The target is UPF0102 protein EYQ05_04535, from Pseudomonadota.

Target sequence: MDKRLCNSRYKRRPPGSHHWSEDIAAEFLQRQGLVLLVTNYRNRTGEIDLIMSDDQTLVFVEVKQRRDSQFGRPEESVDIAKQAKLRRTAASYLQRNDRLQSWTCRFDVVAITGSPHAPVCRWIQNAFH

Starting minibinder sequence: MIEEKVAKFADEEKFKYKLELIGKNEKKEVYYLYVYDDNGKLKASGYFFVNKEKKSLKASSGLSDELLEKFKEIVFSSQ

The predicted pose of the binder on its target:
Amino acid sequence: MDKRLCNSRYKRRPPGSHHWSEDIAAEFLQRQGLVLLVTNYRNRTGEIDLIMSDDQTLVFVEVKQRRDSQFGRPEESVDIAKQAKLRRTAASYLQRNDRLQSWTCRFDVVAITGSPHAPVCRWIQNAFH
Amino acid sequence: MIEEKVAKFADEEKFKYKLELIGKNEKKEVYYLYVYDDNGKLKASGYFFVNKEKKSLKASSGLSDELLEKFKEIVFSSQ
Repeated sequence: MDKRLCNSRYKRRPPGSHHWSEDIAAEFLQRQGLVLLVTNYRNRTGEIDLIMSDDQTLVFVEVKQRRDSQFGRPEESVDIAKQAKLRRTAASYLQRNDRLQSWTCRFDVVAITGSPHAPVCRWIQNAFH
Repeated sequence: MIEEKVAKFADEEKFKYKLELIGKNEKKEVYYLYVYDDNGKLKASGYFFVNKEKKSLKASSGLSDELLEKFKEIVFSSQ
């Protein structure tokens, strides 16, 4: 059988889609009870991989992965410049969604290793502020 | 300026804070606020949305409604 999920014949996702690791992260977080609001949010300032809700808390998620690294897990930290960019991009999202401006919010990381068939997820809540 | 008003308010209410300007224009300013306890431990953080045209303020930082109303009074005072 063709290994369509893990090889060069993997089907292309529609325009505006995101990397397979983002699909895995979203599915993982949904199993933890979070609700997916937006995938691949983009503006001039930057992009946010996933925007989720956890009750009345907005959760902005950065998905990090390495596809075939022999040196270990993907880096789980988000550098200072990226943190600032994510805060600016999330602010832009909130400015377009006035009802959500009074919700608390947090920034999470989901680190993924392995393949679409055998992913390993690590969830770091409140990875930065 | 809003930064100065927040600094005065924080001194009067005796709380420690950081305020990061995210962006501003003639009508709106957005800040990210960090509030700390006496030991320097983070108590709350989040956005601080100021609409100067509508004279409204919203916060995603988990501040109490009472504190938020006091912020509105300070931010929109003429002095």

All structures and binding effects described here come from computation rather than experiment.

The first variant combines Phe49Leu, Ala59Thr and Ser60Val, and it ranks far lower than the starting design, which serves as the baseline. The binder's Phe49, on its third strand, lies against the target's Leu94, Gln95 and Gln101. Binder Ala59, on the fourth strand, and Ser60, in the following loop, only graze the target. The variant cannot be placed reliably on the target, and no single substitution can be blamed.

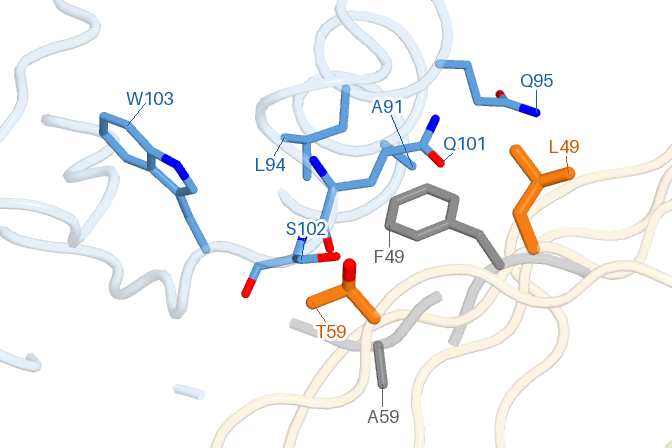
Phe49Leu and Ala59Thr are overlaid on the baseline pose, with old side chains gray, new ones orange and target residues, including Leu94 and Gln101, blue. The close-ups each come from a single predicted structure, whose polar contacts are dashed; the description keeps to bonds found in a majority of the models.

Ile22Val, on the first strand, leaves the modelled interaction essentially unchanged. Isoleucine rests against the target's helical Arg88. Valine, one carbon smaller, keeps that contact and adds target Ala91, while binder Phe49 loses touch with target Gln95. These changes may offset each other, and the baseline keeps isoleucine.

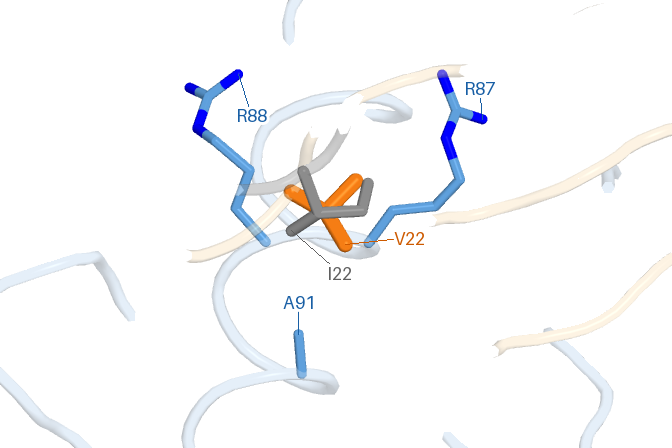
Ile22Val is shown beside target Arg87, Arg88 and Ala91.

Together, Phe49Gln, Ala59His and Gly62Asn are predicted to impair binding severely. A polar amide replaces the ring that meets target Leu94, and larger residues arrive where the binder only brushes target Gln101, Ser102 and Thr104. No dependable bound arrangement emerges to show whether polarity or crowding matters more.

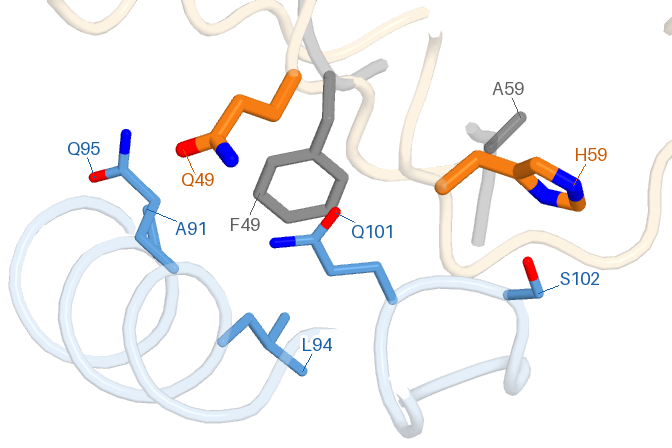
Phe49Gln and Ala59His are overlaid on the baseline pose near target Leu94, Gln101 and Ser102.

With Ser60Val alone, the modelled interaction gets much weaker. The serine skims the target from Gln101 to Cys105, whereas the valine variant finds no convincing position. Valine removes a hydroxyl and branches next to the backbone, so it may crowd the target or distort the loop. Evidently a residue can matter even when its contacts are slight.

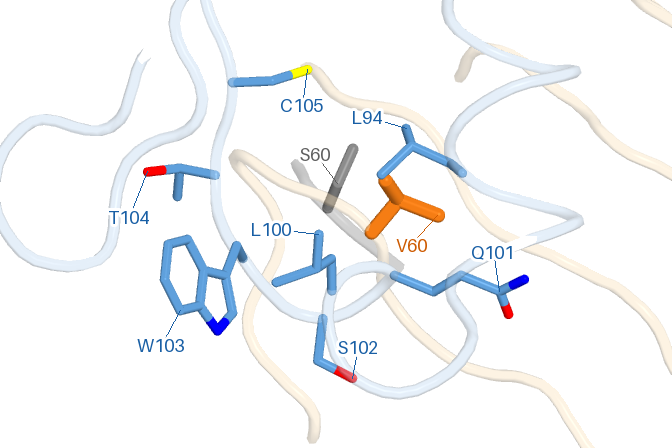
Ser60Val is overlaid on the baseline pose beside target residues Gln101 to Cys105.

A variant carrying Tyr47Trp, Phe49Leu and Ser60Ala ranks far lower. In the baseline, the binder's third-strand Tyr47 hydrogen-bonds to the backbone of target Arg87 and sits against target Ala91, Leu94 and Cys105. Enlarging this ring while shrinking neighbouring Phe49 could spoil their joint fit, but the modelled complex is unreliable and the loop substitution may contribute.

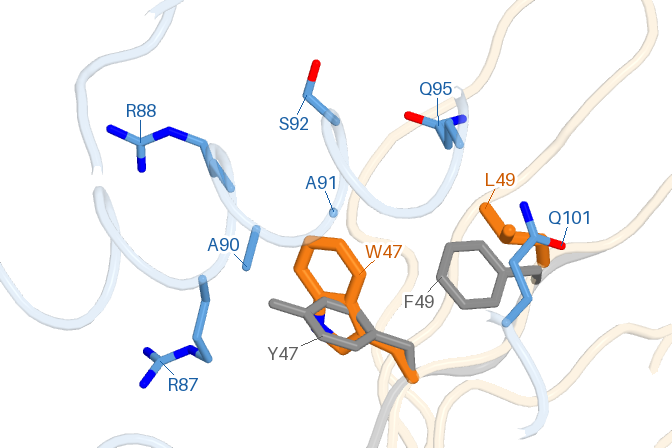
Tyr47Trp and Phe49Leu are overlaid on the baseline pose near target Arg87, Ala91 and Gln95.

Combining Phe49Gln, Lys58Arg and Ala59His makes the modelled interaction far weaker. Binder Lys58, on the fourth strand, forms a salt bridge with target Asp98, hydrogen-bonds to its backbone and touches target Gln101. Arginine preserves the charge in a broader group, but without a trustworthy complex its effect cannot be separated from the other two.

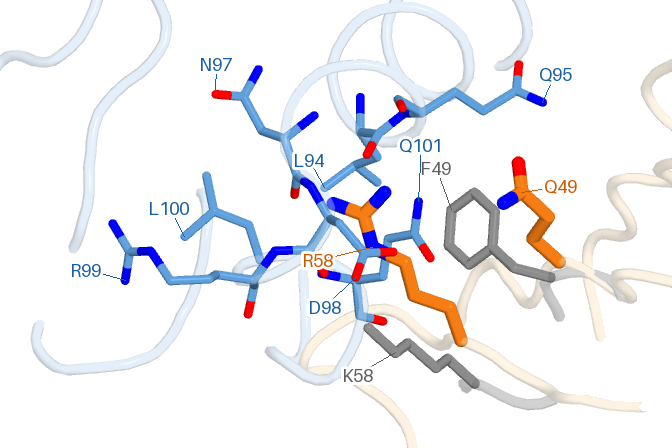
Phe49Gln and Lys58Arg are overlaid on the baseline pose near target Leu94, Asp98 and Gln101.

Gly62Asp is predicted to impair binding greatly. This loop glycine makes only glancing contact with target Thr104, and the variant has no well-defined placement. Aspartate adds bulk and charge and restricts the backbone, any of which might disturb the loop, as the bulk and restriction might also do with asparagine.

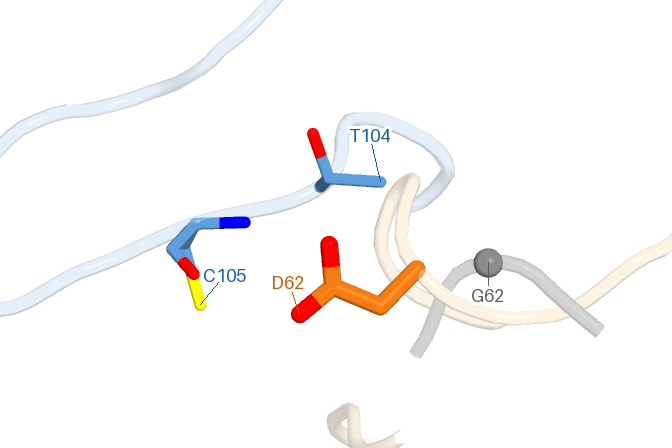
Gly62Asp is overlaid on the baseline pose beside target Thr104 and Cys105.

With Tyr34Trp, Phe48Leu and Ala59Ser, the design ranks much lower. Binder Tyr34, on the second strand, leans on target His129 and hydrogen-bonds to its backbone, whereas binder Phe48 makes no lasting target contact. Tryptophan lacks the tyrosine hydroxyl, and leucine might alter the binder's own fold. Both explanations are tentative because the variant's position on the target is uncertain.

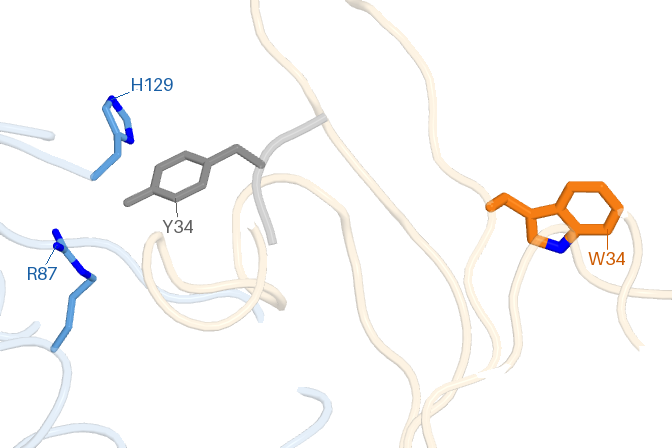
Tyr34Trp is overlaid on the baseline pose near target Arg87 and His129.

Phe49Ser makes the modelled interaction much weaker, and no credible complex results. A small polar side chain probably cannot cover the surface that the ring spans across target Leu94, Gln95 and Gln101.

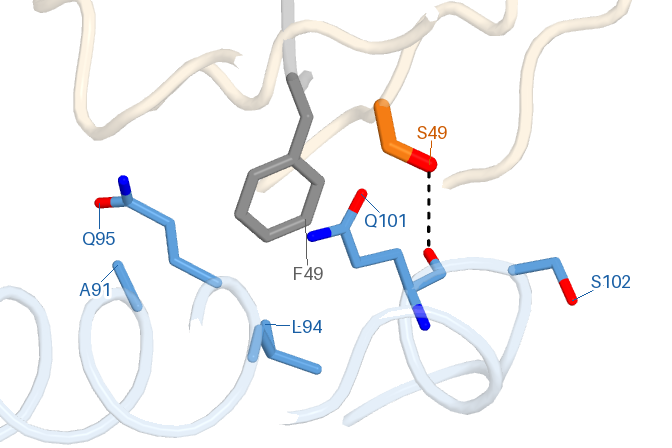
Phe49Ser is shown with target Leu94, Gln95 and Gln101.

On its own, Phe49Leu ranks far lower, again without a reliable placement. Leucine is hydrophobic, so this result and that for serine suggest that nonpolar character is insufficient. The patch around target Leu94 seems to need the reach and flat face of the ring.

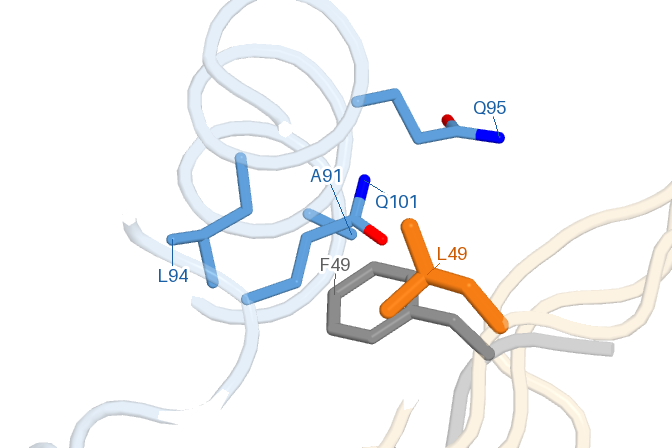
Phe49Leu is overlaid on the baseline pose near target Leu94, Gln95 and Gln101.

Together, Gly23Ala, Tyr47Phe and Val50Phe are predicted to improve binding. Without its hydroxyl, binder residue 47 gives up the hydrogen bond to the target backbone. The ring keeps its contacts with target Ala91, Leu94 and Cys105 and now also nestles against Arg87, Ala90 and Phe107. This largely nonpolar pocket plausibly suits phenylalanine better. Binder Ser45 also gains a hydrogen bond to target His129.

Binder positions 23 and 50, on the first and third strands, make no persistent target contact before or after, although their larger side chains might steady the fold. The gain therefore belongs to the three substitutions jointly, and all enter the new baseline.

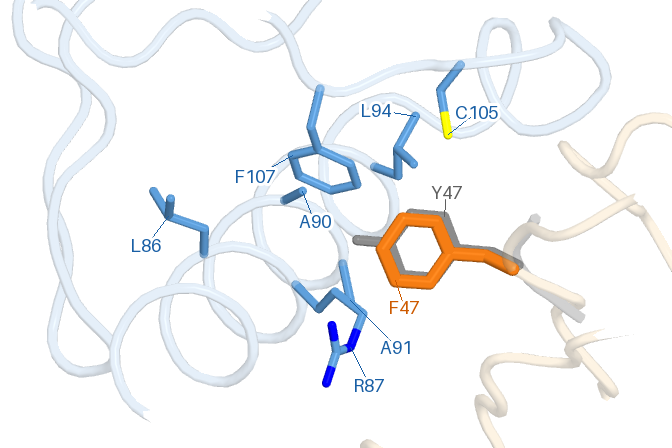
Tyr47Phe is shown among target Arg87, Ala90, Ala91, Leu94, Cys105 and Phe107.

With Ser60Lys, the modelled interaction gets far weaker. In the current baseline, binder Ser60 shares a backbone-to-backbone hydrogen bond with target Gln101. Lysine lacks this bond and instead lies along target Ser102, Trp103 and Thr104. Accommodating the long side chain may pull the backbones out of alignment, and serine is retained.

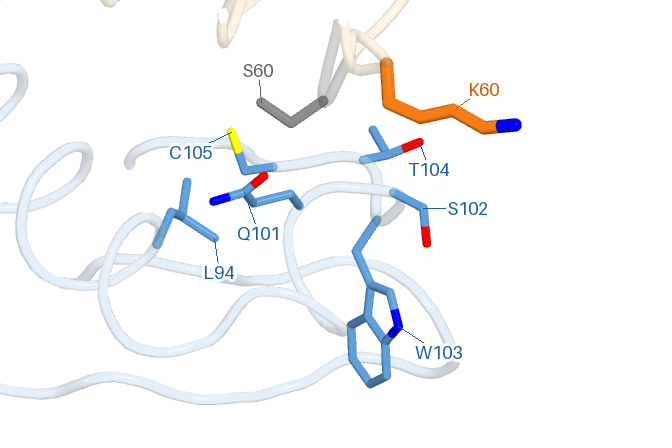
Ser60Lys is shown beside target residues Gln101 to Cys105.

On its own, Ala59Ser ranks higher and joins the baseline. Like alanine, serine only grazes target Gln101, Ser102 and Trp103, so the contact changes lie elsewhere. Binder Lys58 recovers the hydrogen bond to the backbone of target Asp98 seen in the starting design, and binder Ser60 settles against target Thr104, while binder Ser45 loses its bond to target His129. The new serine may subtly reposition the fourth strand and its loop. Its earlier appearance with Tyr34Trp and Phe48Leu shows that a combination's result need not apply to each member.

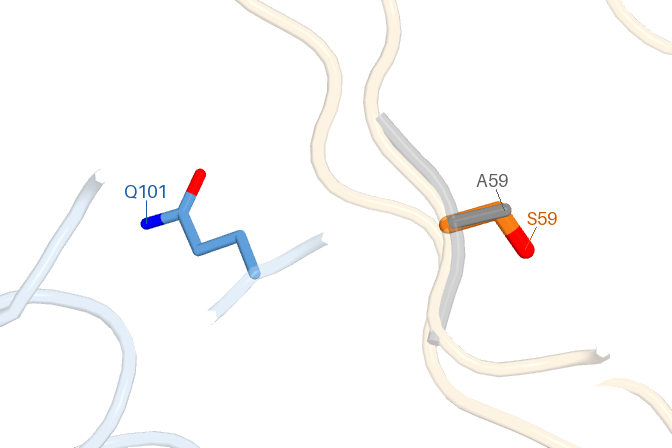
Ala59Ser is shown next to target Gln101.

Combining Ile2Val, Ile22Val and Ser61Gly is predicted to impair binding sharply. Binder position 2, in the first helix, has no lasting target contact in either form, and Val22 still meets target Arg88. Where binder Ser61 brushes target Thr104, glycine forms backbone hydrogen bonds with target Ser102 and Trp103. However, binder Phe49 parts from target Gln95, and binder Lys58 loses both its bond to the target's Asp98 backbone and its contact with Gln101. The new loop bonds may come at the expense of the strands' fit.

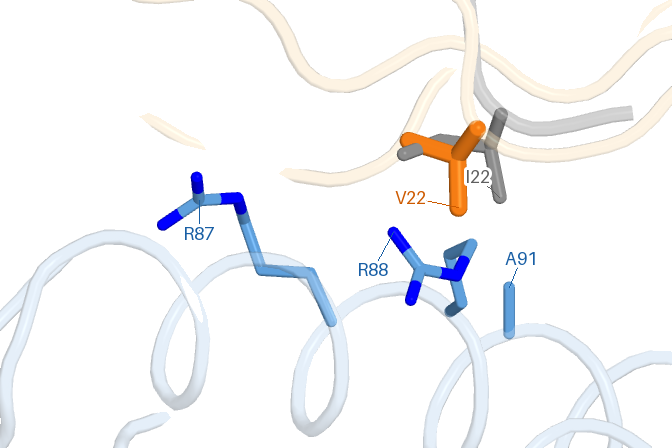
Ile22Val is shown with target Arg87, Arg88 and Ala91.

Ser60Leu ranks far lower. Serine's backbone bond to target Gln101 and its contact with target Thr104 disappear, and leucine makes no stable contact in their place. Binder Lys58 also loses its bond to the backbone of target Asp98. Taken with valine and lysine, this suggests that position 60 has little room for a larger side chain, whether charged or nonpolar.

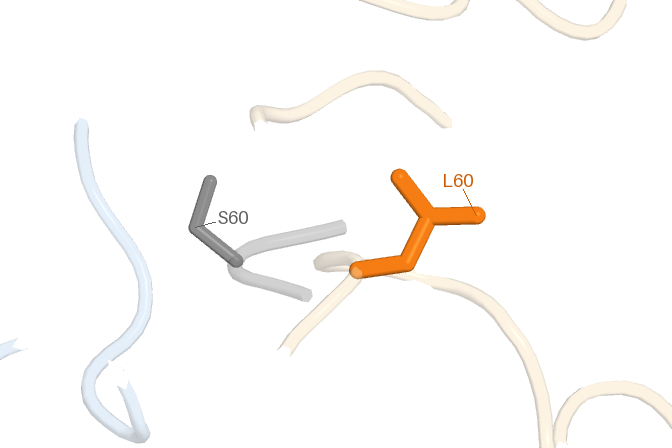
Ser60Leu is shown with the baseline binder overlaid on the variant's pose and no target residue near enough to draw.

With Ser61Gly alone, the modelled interaction gets weaker. Serine's faint contact with target Thor104 is gone, and the backbone bonds that glycine forms in the triple variant do not appear. So small a contact change explains little, although a more flexible loop could be costlier to order on binding.

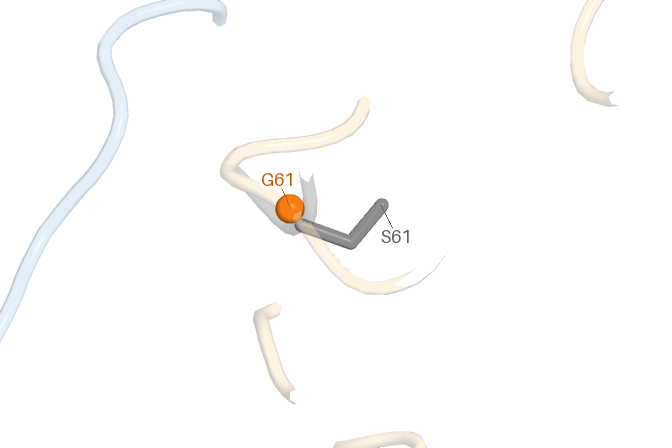
Ser61Gly is shown with no target residue near enough to draw.

The best design overall carries Gly23Ala, Tyr47Phe, Val50Phe and Ala59Ser. It ranks far higher than the starting design, and its interface is predicted with confidence.

Final sequence: MIEEKVAKFADEEKFKYKLELIAKNEKKEVYYLYVYDDNGKLKASGFFFFNKEKKSLKSSSGLSDELLEKFKEIVFSSQ

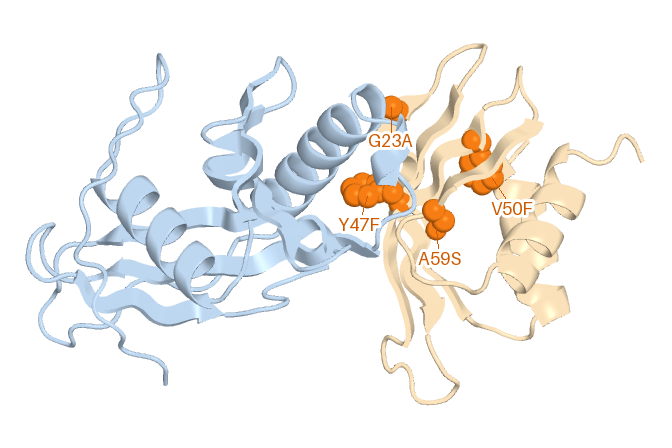
The final complex is shown with the target pale blue, the binder pale orange and the substituted side chains as orange spheres.

Against this target, the predictions favor a binder sheet that presents two phenylalanines. Phe47 fills the mostly nonpolar pocket around target Ala90, Ala91, Leu94, Cys105 and Phe107, although its advantage is seen only alongside binder Ala23 and Phe50. Phe49 covers target Leu94, Gln95 and Gln101, where neither leucine nor serine can replace it.

Around these rings, the favored design pairs binder Glu20 with target Arg87 and binder Lys58 with target Asp98 in salt bridges. Binder Tyr34 hydrogen-bonds to target Arg87 and the His129 backbone, and binder Tyr32 lies against both residues. The binder's aliphatic Ile22, Val30 and Leu42 meet target Arg88, Gln95 and His129 respectively, with valine about as good at position 22.

Along target Gln101 to Thr104, the predictions favor small binder residues: serines at 59, 60 and 61 and glycine at 62. The substitutions to avoid there are larger side chains at 60, glycine at 61 and aspartate at 62, even where the existing contacts look too light to matter.